# Refining a helical minibinder against a small secreted fungal protein

The target is a small secreted protein from a fungus of the Dikarya, and the sequence used here may represent one domain of it.

Target sequence: MRFSVTSAIAIIAGLTASGSAFVIDTFSGTNCDVVVQTGVNIWDNTCATWPEGFRSFKITVWGGSHQYAYFFAPDNCGSLPGAIGQGYVDSTTNNFRLGDCYHFNGASANAIASYAG

The starting binder is a three-helix protein of 71 residues.

Starting sequence: DIEDQFKLGSEMQRELREEYGLSSEQVQKFIDVFMEAKEALGGDFSIEEMRELFEELLENFEEIKEAYLDQ

Computed backbone of the complex, before any changes:
Amino acid sequence: MRFSVTSAIAIIAGLTASGSAFVIDTFSGTNCDVVVQTGVNIWDNTCATWPEGFRSFKITVWGGSHQYAYFFAPDNCGSLPGAIGQGYVDSTTNNFRLGDCYHFNGASANAIASYAG
Amino acid sequence: DIEDQFKLGSEMQRELREEYGLSSEQVQKFIDVFMEAKEALGGDFSIEEMRELFEELLENFEEIKEAYLDQ
């Protein structure tokens, strides 16, 4: 398949994207106390990585219906059974609350994957 | 197949940081551009098509950097 990047870029400039993503703030302490990165879109069907790592996070905007997140210690999303944390990131399943601080009991996460099944 | 998409995503971000010297903020913006372009082009991409899109964006890296990453 051949892509026209110029055409895709022009379309994006004229429209606001409507893909499924949740928004997260990541922190290096365990109590959401030292910012690593804020306002990060975690798109559905992607893997986001942090070489610095983070020990706690807040979800600030809900993801799409049934969007599910996996948190990984290595800076890749290689194996879903190896996740150190996981849960739905949408507003209907009550796994997480917006603005609440979550952590991995002292472990550091270096990647997040998400999908909507 | 979903694990292959995640692997591609991590490889893309590693390349952007290591080969293109992007900060975490710039990587996030590049991924936003990638995902928005994918959606604008129809949304259902195979792994091979995603690699092609990534390479096309990289062929236009300086334009993307000026328009989206250096904000």
């Amino acid at each position: 398949m051949r892509f026209s990047v110029t055409s895709a870029i022009a379309i994006i400039a004229g429209l606001t994207a409507s893909g499924s993503a949740f928004v997260i703030d990541t922190f290096s302490g365990t109590n959401c106390d030292v910012v690593v990165q804020t306002g990060v879109n975690i798109w559905d069907n992607t893997c986001a990585t942090w070489p610095e790592g983070f020990r706690s996070f807040k979800i600030t905007v809900w993801g799409g219906s049934h969007q599910y997140a996996y948190f990984f210690a290595p800076d890749n999303c290689g194996s879903l059974p190896g996740a150190i944390g996981q849960g739905y990131v949408d507003s209907t399943t009550n796994n997480f609350r917006l603005g609440d601080c979550y952590h991995f009991n002292g472990a550091s996460a270096n990647a997040i994957a998400s999908y909507a099944g | 197949d979903i694990e292959d998409q995640f692997k591609l995503g991590s490889e893309m971000q590693r390349e952007l940081r290591e080969e293109y010297g992007l900060s975490s903020e710039q990587v996030q913006k590049f991924i936003d551009v990638f995902m928005e372009a994918k959606e604008a082009l129809g949304g259902d991409f195979s792994i091979e098509e995603m690699r092609e899109l990534f390479e096309e964006l990289l062929e236009n890296f300086e334009e993307i950097k000026e328009a989206y990453l250096d904000q």

The site has two parts. One is built from the target's strands and nearby loops, including the stretch from V40 to P51, and meets binder helices 1 and 2. The other is the target's largely hydrophobic N-terminal segment, including F3, V5, I11 and I12, which lies against binder helices 2 and 3.

All structures here are computed models of the target with its binder, and all outcomes are predictions drawn from them, not measurements. Each round makes one or more substitutions in the template, the best design so far, and is judged against it. Substitutions always refer to the binder.

## Round 1: A67K

A67K leaves the prediction essentially unchanged. The alanine, in helix 3, has no steady contact with the target, and the longer lysine only grazes target I9. A position this peripheral seems able to accept a charge without gaining from it. The starting design remains the template.

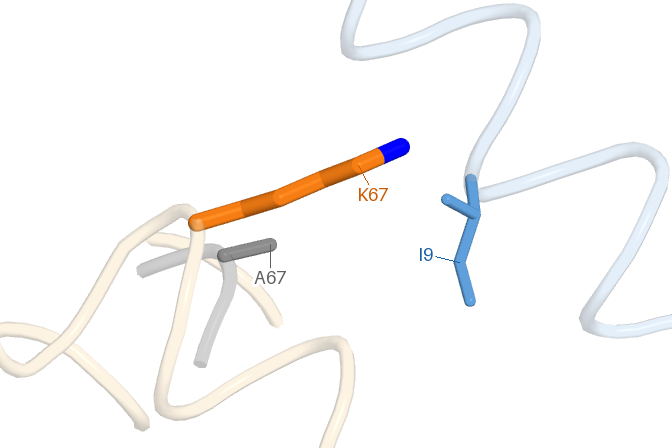
A67K near target I9, with the old side chain in gray, the new one in orange and target residues in blue. In every panel, a dashed line is a polar contact in that particular model; only those that persist from model to model count as bonds in the text.

## Round 2: R17Y, S24D and E56P

Together, R17Y, S24D and E56P are predicted to destabilize the complex greatly. In the template, binder R17 hydrogen-bonds to the backbone of target T49 and rests against P51. Binder S24 brushes target Q37, and binder E56 lies against target F3 and V5.

The variant cannot be placed on the target with confidence, so its contacts are unknown. Proline lacks the amide hydrogen that a helix needs and may disrupt helix 3, while tyrosine may fail to replace the arginine's hydrogen bond. No one substitution can be blamed, and all are discarded.

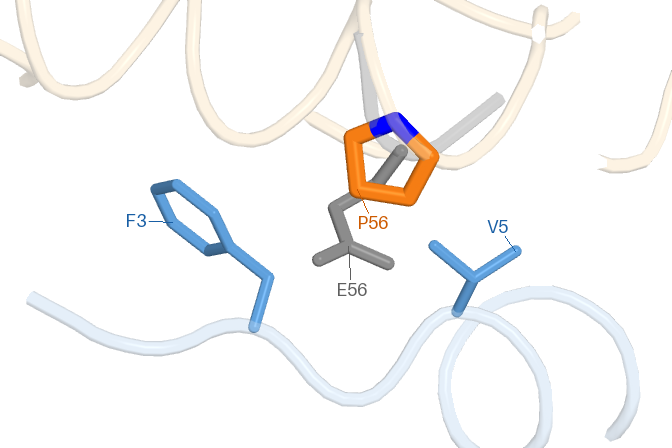
E56P beside target F3 and V5, with the variant laid onto the earlier design's pose.

## Round 3: D32Q

D32Q comes out behind in the prediction. The aspartate, in helix 2, hydrogen-bonds to target N41 and W43 and also packs against the tryptophan. With glutamine, the model finds no reliable binding arrangement. Glutamine is one carbon longer and uncharged, which suggests that polarity alone is not enough here. The aspartate stays.

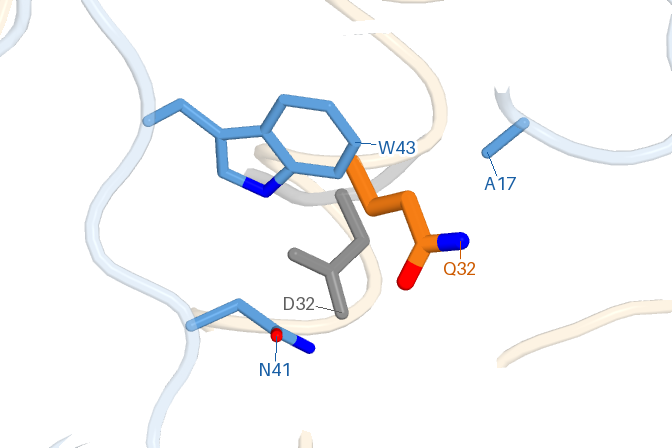
D32Q with target A17, N41 and W43.

## Round 4: D32Y

D32Y ranks far lower than the template. The same hydrogen bonds to target N41 and W43 are at stake, and again the variant's placement is uncertain. A bulky ring is unlikely to fit where a compact carboxylate serves two partners. Both replacements point to a need for aspartate's short reach, its charge or both, so it is retained.

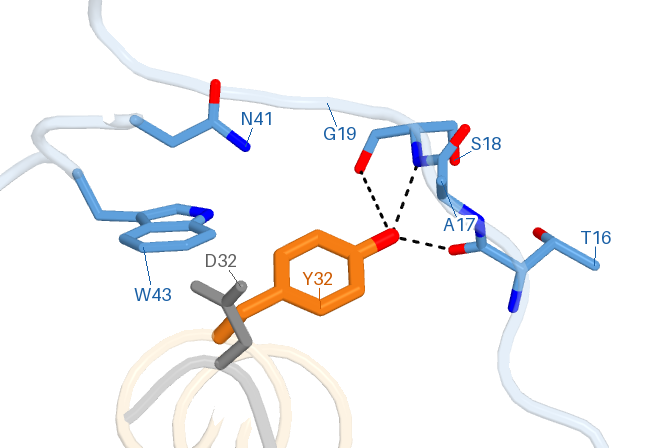
D32Y with target residues T16 to G19, N41 and W43.

## Round 5: R17I

R17I is computed to be strongly unfavorable and is rejected. Arginine reaches from helix 1 to the backbone of target T49 and lies along P51, whereas the variant has no dependable docked structure. Isoleucine is shorter and branched, and its side chain cannot donate a hydrogen bond. Since it is the only substitution, the result suggests that this position needs a long donor, and that losing the arginine may also have contributed in round 2.

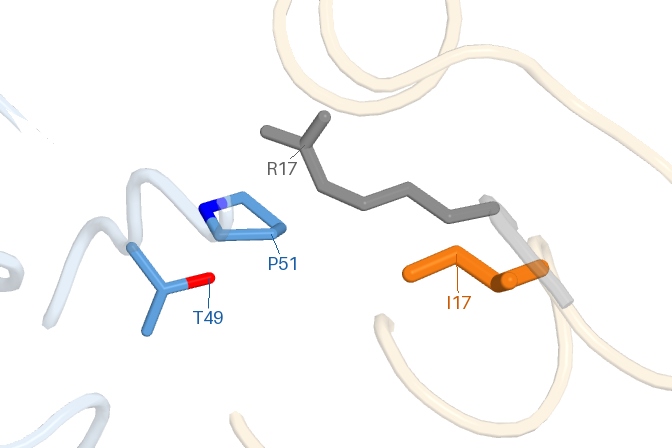
R17I beside target T49 and P51.

## Round 6: F6L, Q28E and I64L

The combination of F6L, Q28E and I64L ranks lower. Binder F6 sits in a pocket formed by target N45, T46, C47, C77, L80, A113 and S114. Binder Q28 rests on target V40, and binder I64 only skims target I9.

The model does not settle how the variant binds. Leucine may underfill the pocket, and glutamate brings a charge next to a nonpolar valine, but these effects cannot be separated. The template is unchanged.

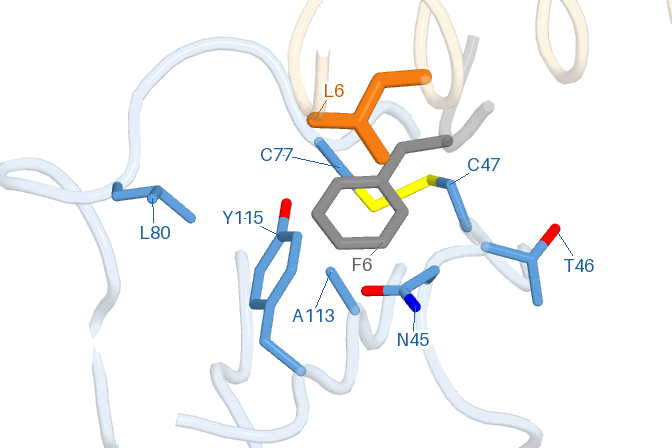
F6L among target N45, T46, C47, C77, L80, A113 and Y115.

## Round 7: A37Y

A37Y ranks about level with the template. Alanine in helix 2 hardly reaches target A8 and I12, whereas tyrosine packs against both and against V5. Binder Y68 also gains a hydrogen bond to the backbone of target I9. However, binder A40 loses target I11, and binder L53 loses target F3. The ring appears to trade one set of contacts for another, and it is not adopted.

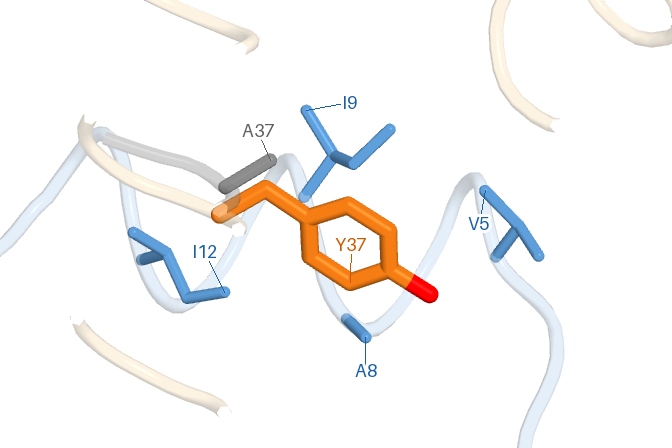
A37Y against target V5, A8, I9 and I12.

## Round 8: Q5H, F6I and Q13M

With Q5H, F6I and Q13M, the binder falls far behind in the prediction. All three lie in helix 1. Binder Q5 makes only glancing contact with target N45, but F6 fills its pocket, and Q13 hydrogen-bonds to the backbones of target C47 and T49 and to the T49 side chain, while packing on A48.

No trustworthy arrangement emerges for the variant. Methionine cannot reproduce the amide's hydrogen bonds, and isoleucine lacks phenylalanine's broad, flat face. Either loss could matter, though neither is tested alone. The set is dropped.

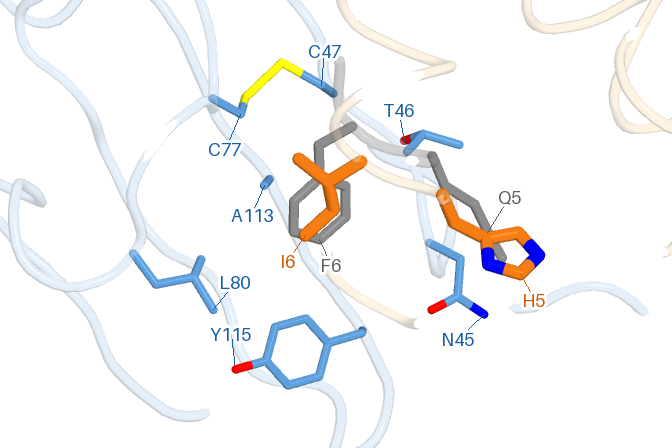
F6I and Q5H with target N45, T46, C47, C77, L80, A113 and Y115.

## Round 9: G9S

G9S is predicted to stabilize the complex greatly. Glycine, having no side chain, scarcely contacts target C47. Serine packs against target T46 and hydrogen-bonds to the C47 backbone. It probably fills a gap between helix 1 and the target strand, and replacing a flexible glycine may also steady the helix. This variant becomes the template.

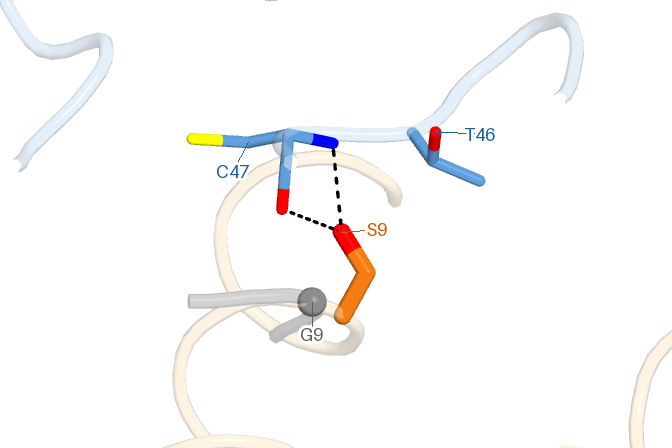
G9S beside target T46 and C47.

## Round 10: S10A

S10A makes no appreciable difference to the prediction. The serine lightly touches target C47 and T49, while alanine packs against C47, and binder E52 picks up a contact with target M1. The hydroxyl makes no hydrogen bond to the target, which may be why it is dispensable. The template keeps its serine.

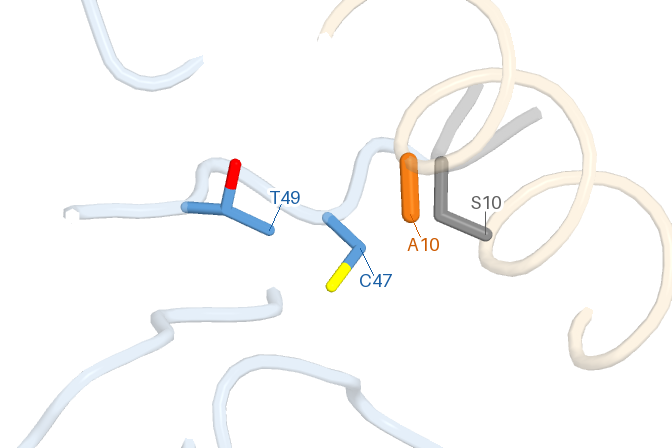
S10A beside target C47 and T49.

## Round 11: Q28H

Q28H comes out ahead in the prediction. Glutamine in helix 2 packs only on target V40. Histidine keeps that contact, adds packing against target Q37 and W50, and hydrogen-bonds to Q37 and the T49 backbone. Elsewhere, binder Q13 gains packing on target T49, while binder F45 loses target F3.

An imidazole combines a flat surface with two nitrogens able to hydrogen-bond, which appears to suit this partly polar, partly nonpolar patch. The histidine joins S9 in the template.

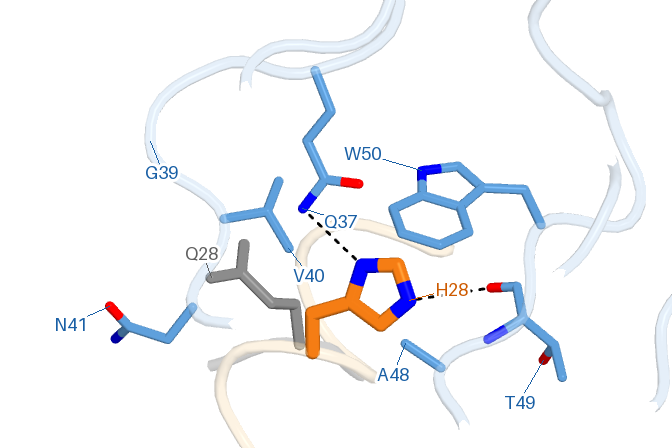
Q28H among target Q37, G39, V40, N41, A48, T49 and W50.

## Round 12: H28M

H28M is computed to be highly unfavorable. Methionine still packs against target V40 and W50, and also against A48, but both of histidine's hydrogen bonds disappear. Binder S9 and Q13 lose their packing on target T46 and T49, respectively.

Nonpolar contact alone seems insufficient. Of the three residues compared singly here, only histidine forms these hydrogen bonds, and it ranks highest. It stays in the template.

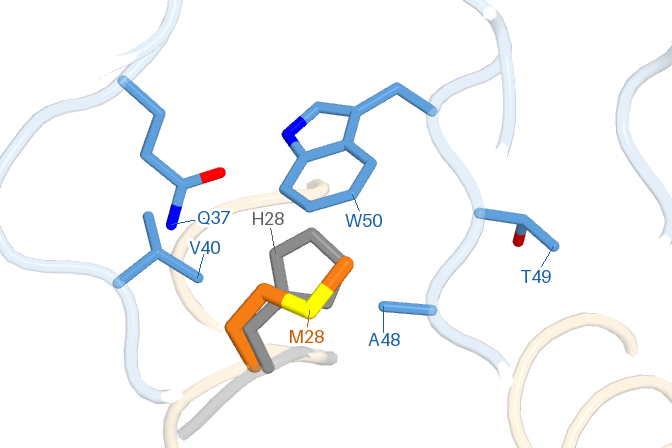
H28M among target Q37, V40, A48, T49 and W50.

## Round 13: S10A, S24T and F34L

Made together, S10A, S24T and F34L rank higher. Binder S24 hydrogen-bonds to target E52, and threonine preserves that bond while adding packing against target W50 and E52. Binder A10 again packs on target C47. Neither phenylalanine nor leucine at binder position 34 steadily contacts the target, and binder Q13 gives up its packing on T49.

Threonine's extra methyl group is a plausible source of the gain, since S10A alone was neutral on an earlier template. However, F34L could act through the binder's own fold, so the credit belongs to the set. All three enter the template.

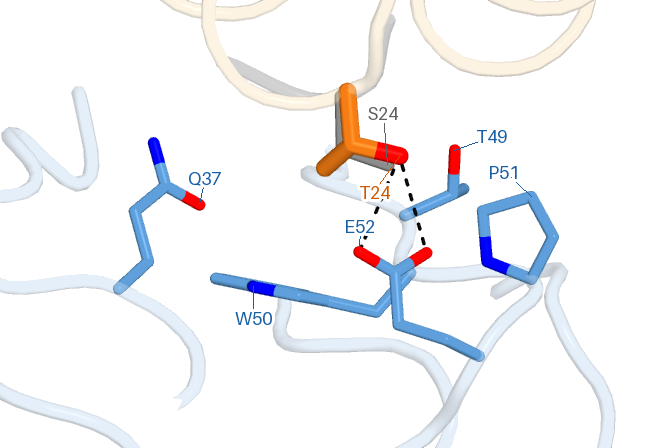
S24T with target Q37, T49, W50, P51 and E52.

## Round 14: S9M

S9M is computed to be neither favorable nor unfavorable. Methionine keeps the packing on target T46 but lacks serine's hydrogen bond to the C47 backbone. Binder Q5 gains a hydrogen bond to the backbone of target N45, and binder Q13 regains packing on T49. Meanwhile, binder A10, D32 and E56 lose packing on target C47, W43 and F3, respectively.

Serine's hydrogen bond therefore looks replaceable. Its advantage over glycine may owe more to what it shares with methionine: contact with T46 and a less flexible backbone. The template retains serine.

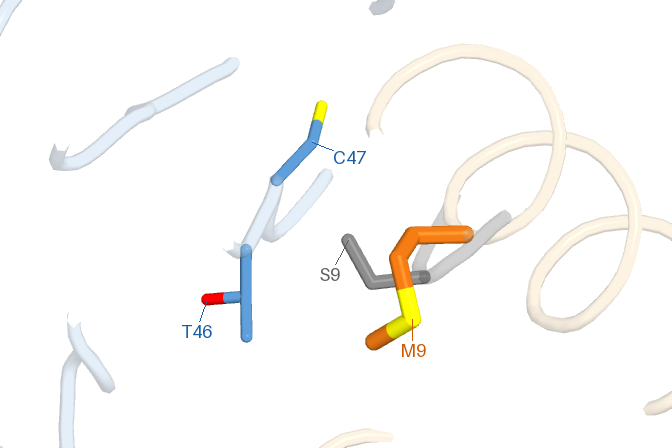
S9M beside target T46 and C47.

## Round 15: I2T

I2T is predicted to destabilize the complex. Isoleucine, at the start of helix 1, packs against target N45 and Y115, but threonine reaches only Y115. Although binder F6 gains contact with Y115, binder S9 and A10 lose their packing on target T46 and C47. The larger, nonpolar isoleucine may help to seat this end of the helix, and it is kept.

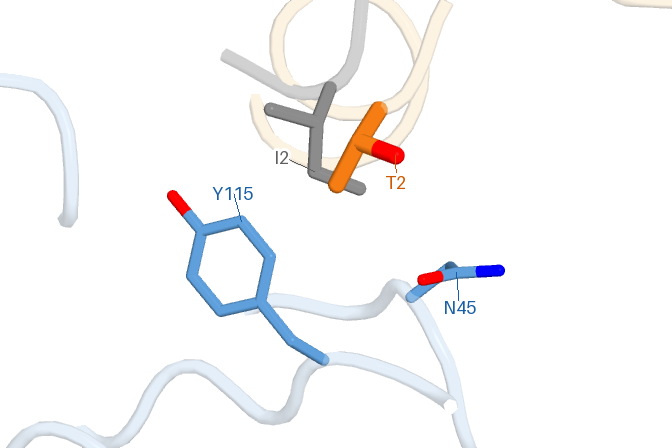
I2T beside target N45 and Y115.

## Round 16: E3D

E3D ranks lower and is not carried forward. Glutamate only brushes target G78, the shorter aspartate has no steady target contact, and binder A10 loses its packing on target C47. Such small contact changes do not clearly explain the result, although aspartate's generally weaker preference for helices could contribute.

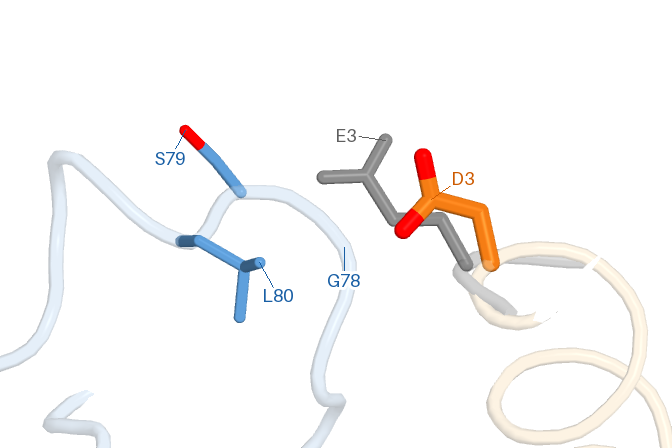
E3D near target G78, S79 and L80.

## The final design: G9S, S10A, S24T, Q28H and F34L

The best design overall is the template from round 13. It ranks far higher than the starting binder, and its interface is modeled with confidence.

Final sequence: DIEDQFKLSAEMQRELREEYGLSTEQVHKFIDVLMEAKEALGGDFSIEEMRELFEELLENFEEIKEAYLDQ

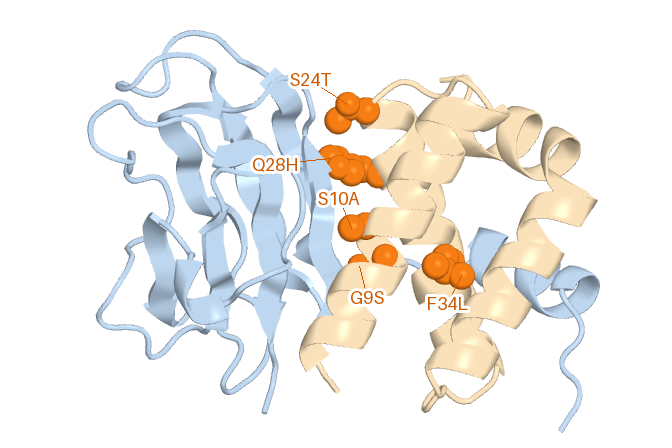
The final complex, with the target in pale blue, the binder in pale orange and side chains that differ from the start as orange spheres.

## What this target wants from a binder

The predictions favor a helix laid closely along target residues N45 to P51. On the binder, this means a large nonpolar side chain such as isoleucine at position 2, and a side chain that reaches target T46 at position 9, where serine and methionine both serve. Binder R17 provides a long donor to target T49. Binder F6 fills the pocket near target C77 and L80, and Q13 hydrogen-bonds to the strand, though both were changed only alongside other residues.

On helix 2, the models favor precisely placed polar groups that also pack: histidine at position 28 between target Q37, V40, T49 and W50, and aspartate at position 32 against target N41 and W43. Threonine at position 24 fits beside target W50 and E52, although its benefit is not isolated. The target's N-terminal segment is covered by binder residues including L41, L53, I64 and Y68, and extra bulk at position 37 or a lysine at position 67 brings no predicted gain.

The substitutions to avoid, according to the predictions, are those that exchange a hydrogen-bonding side chain for a nonpolar one at position 17 or 28, enlarge D32, shorten I2 or E3, or restore glycine at position 9.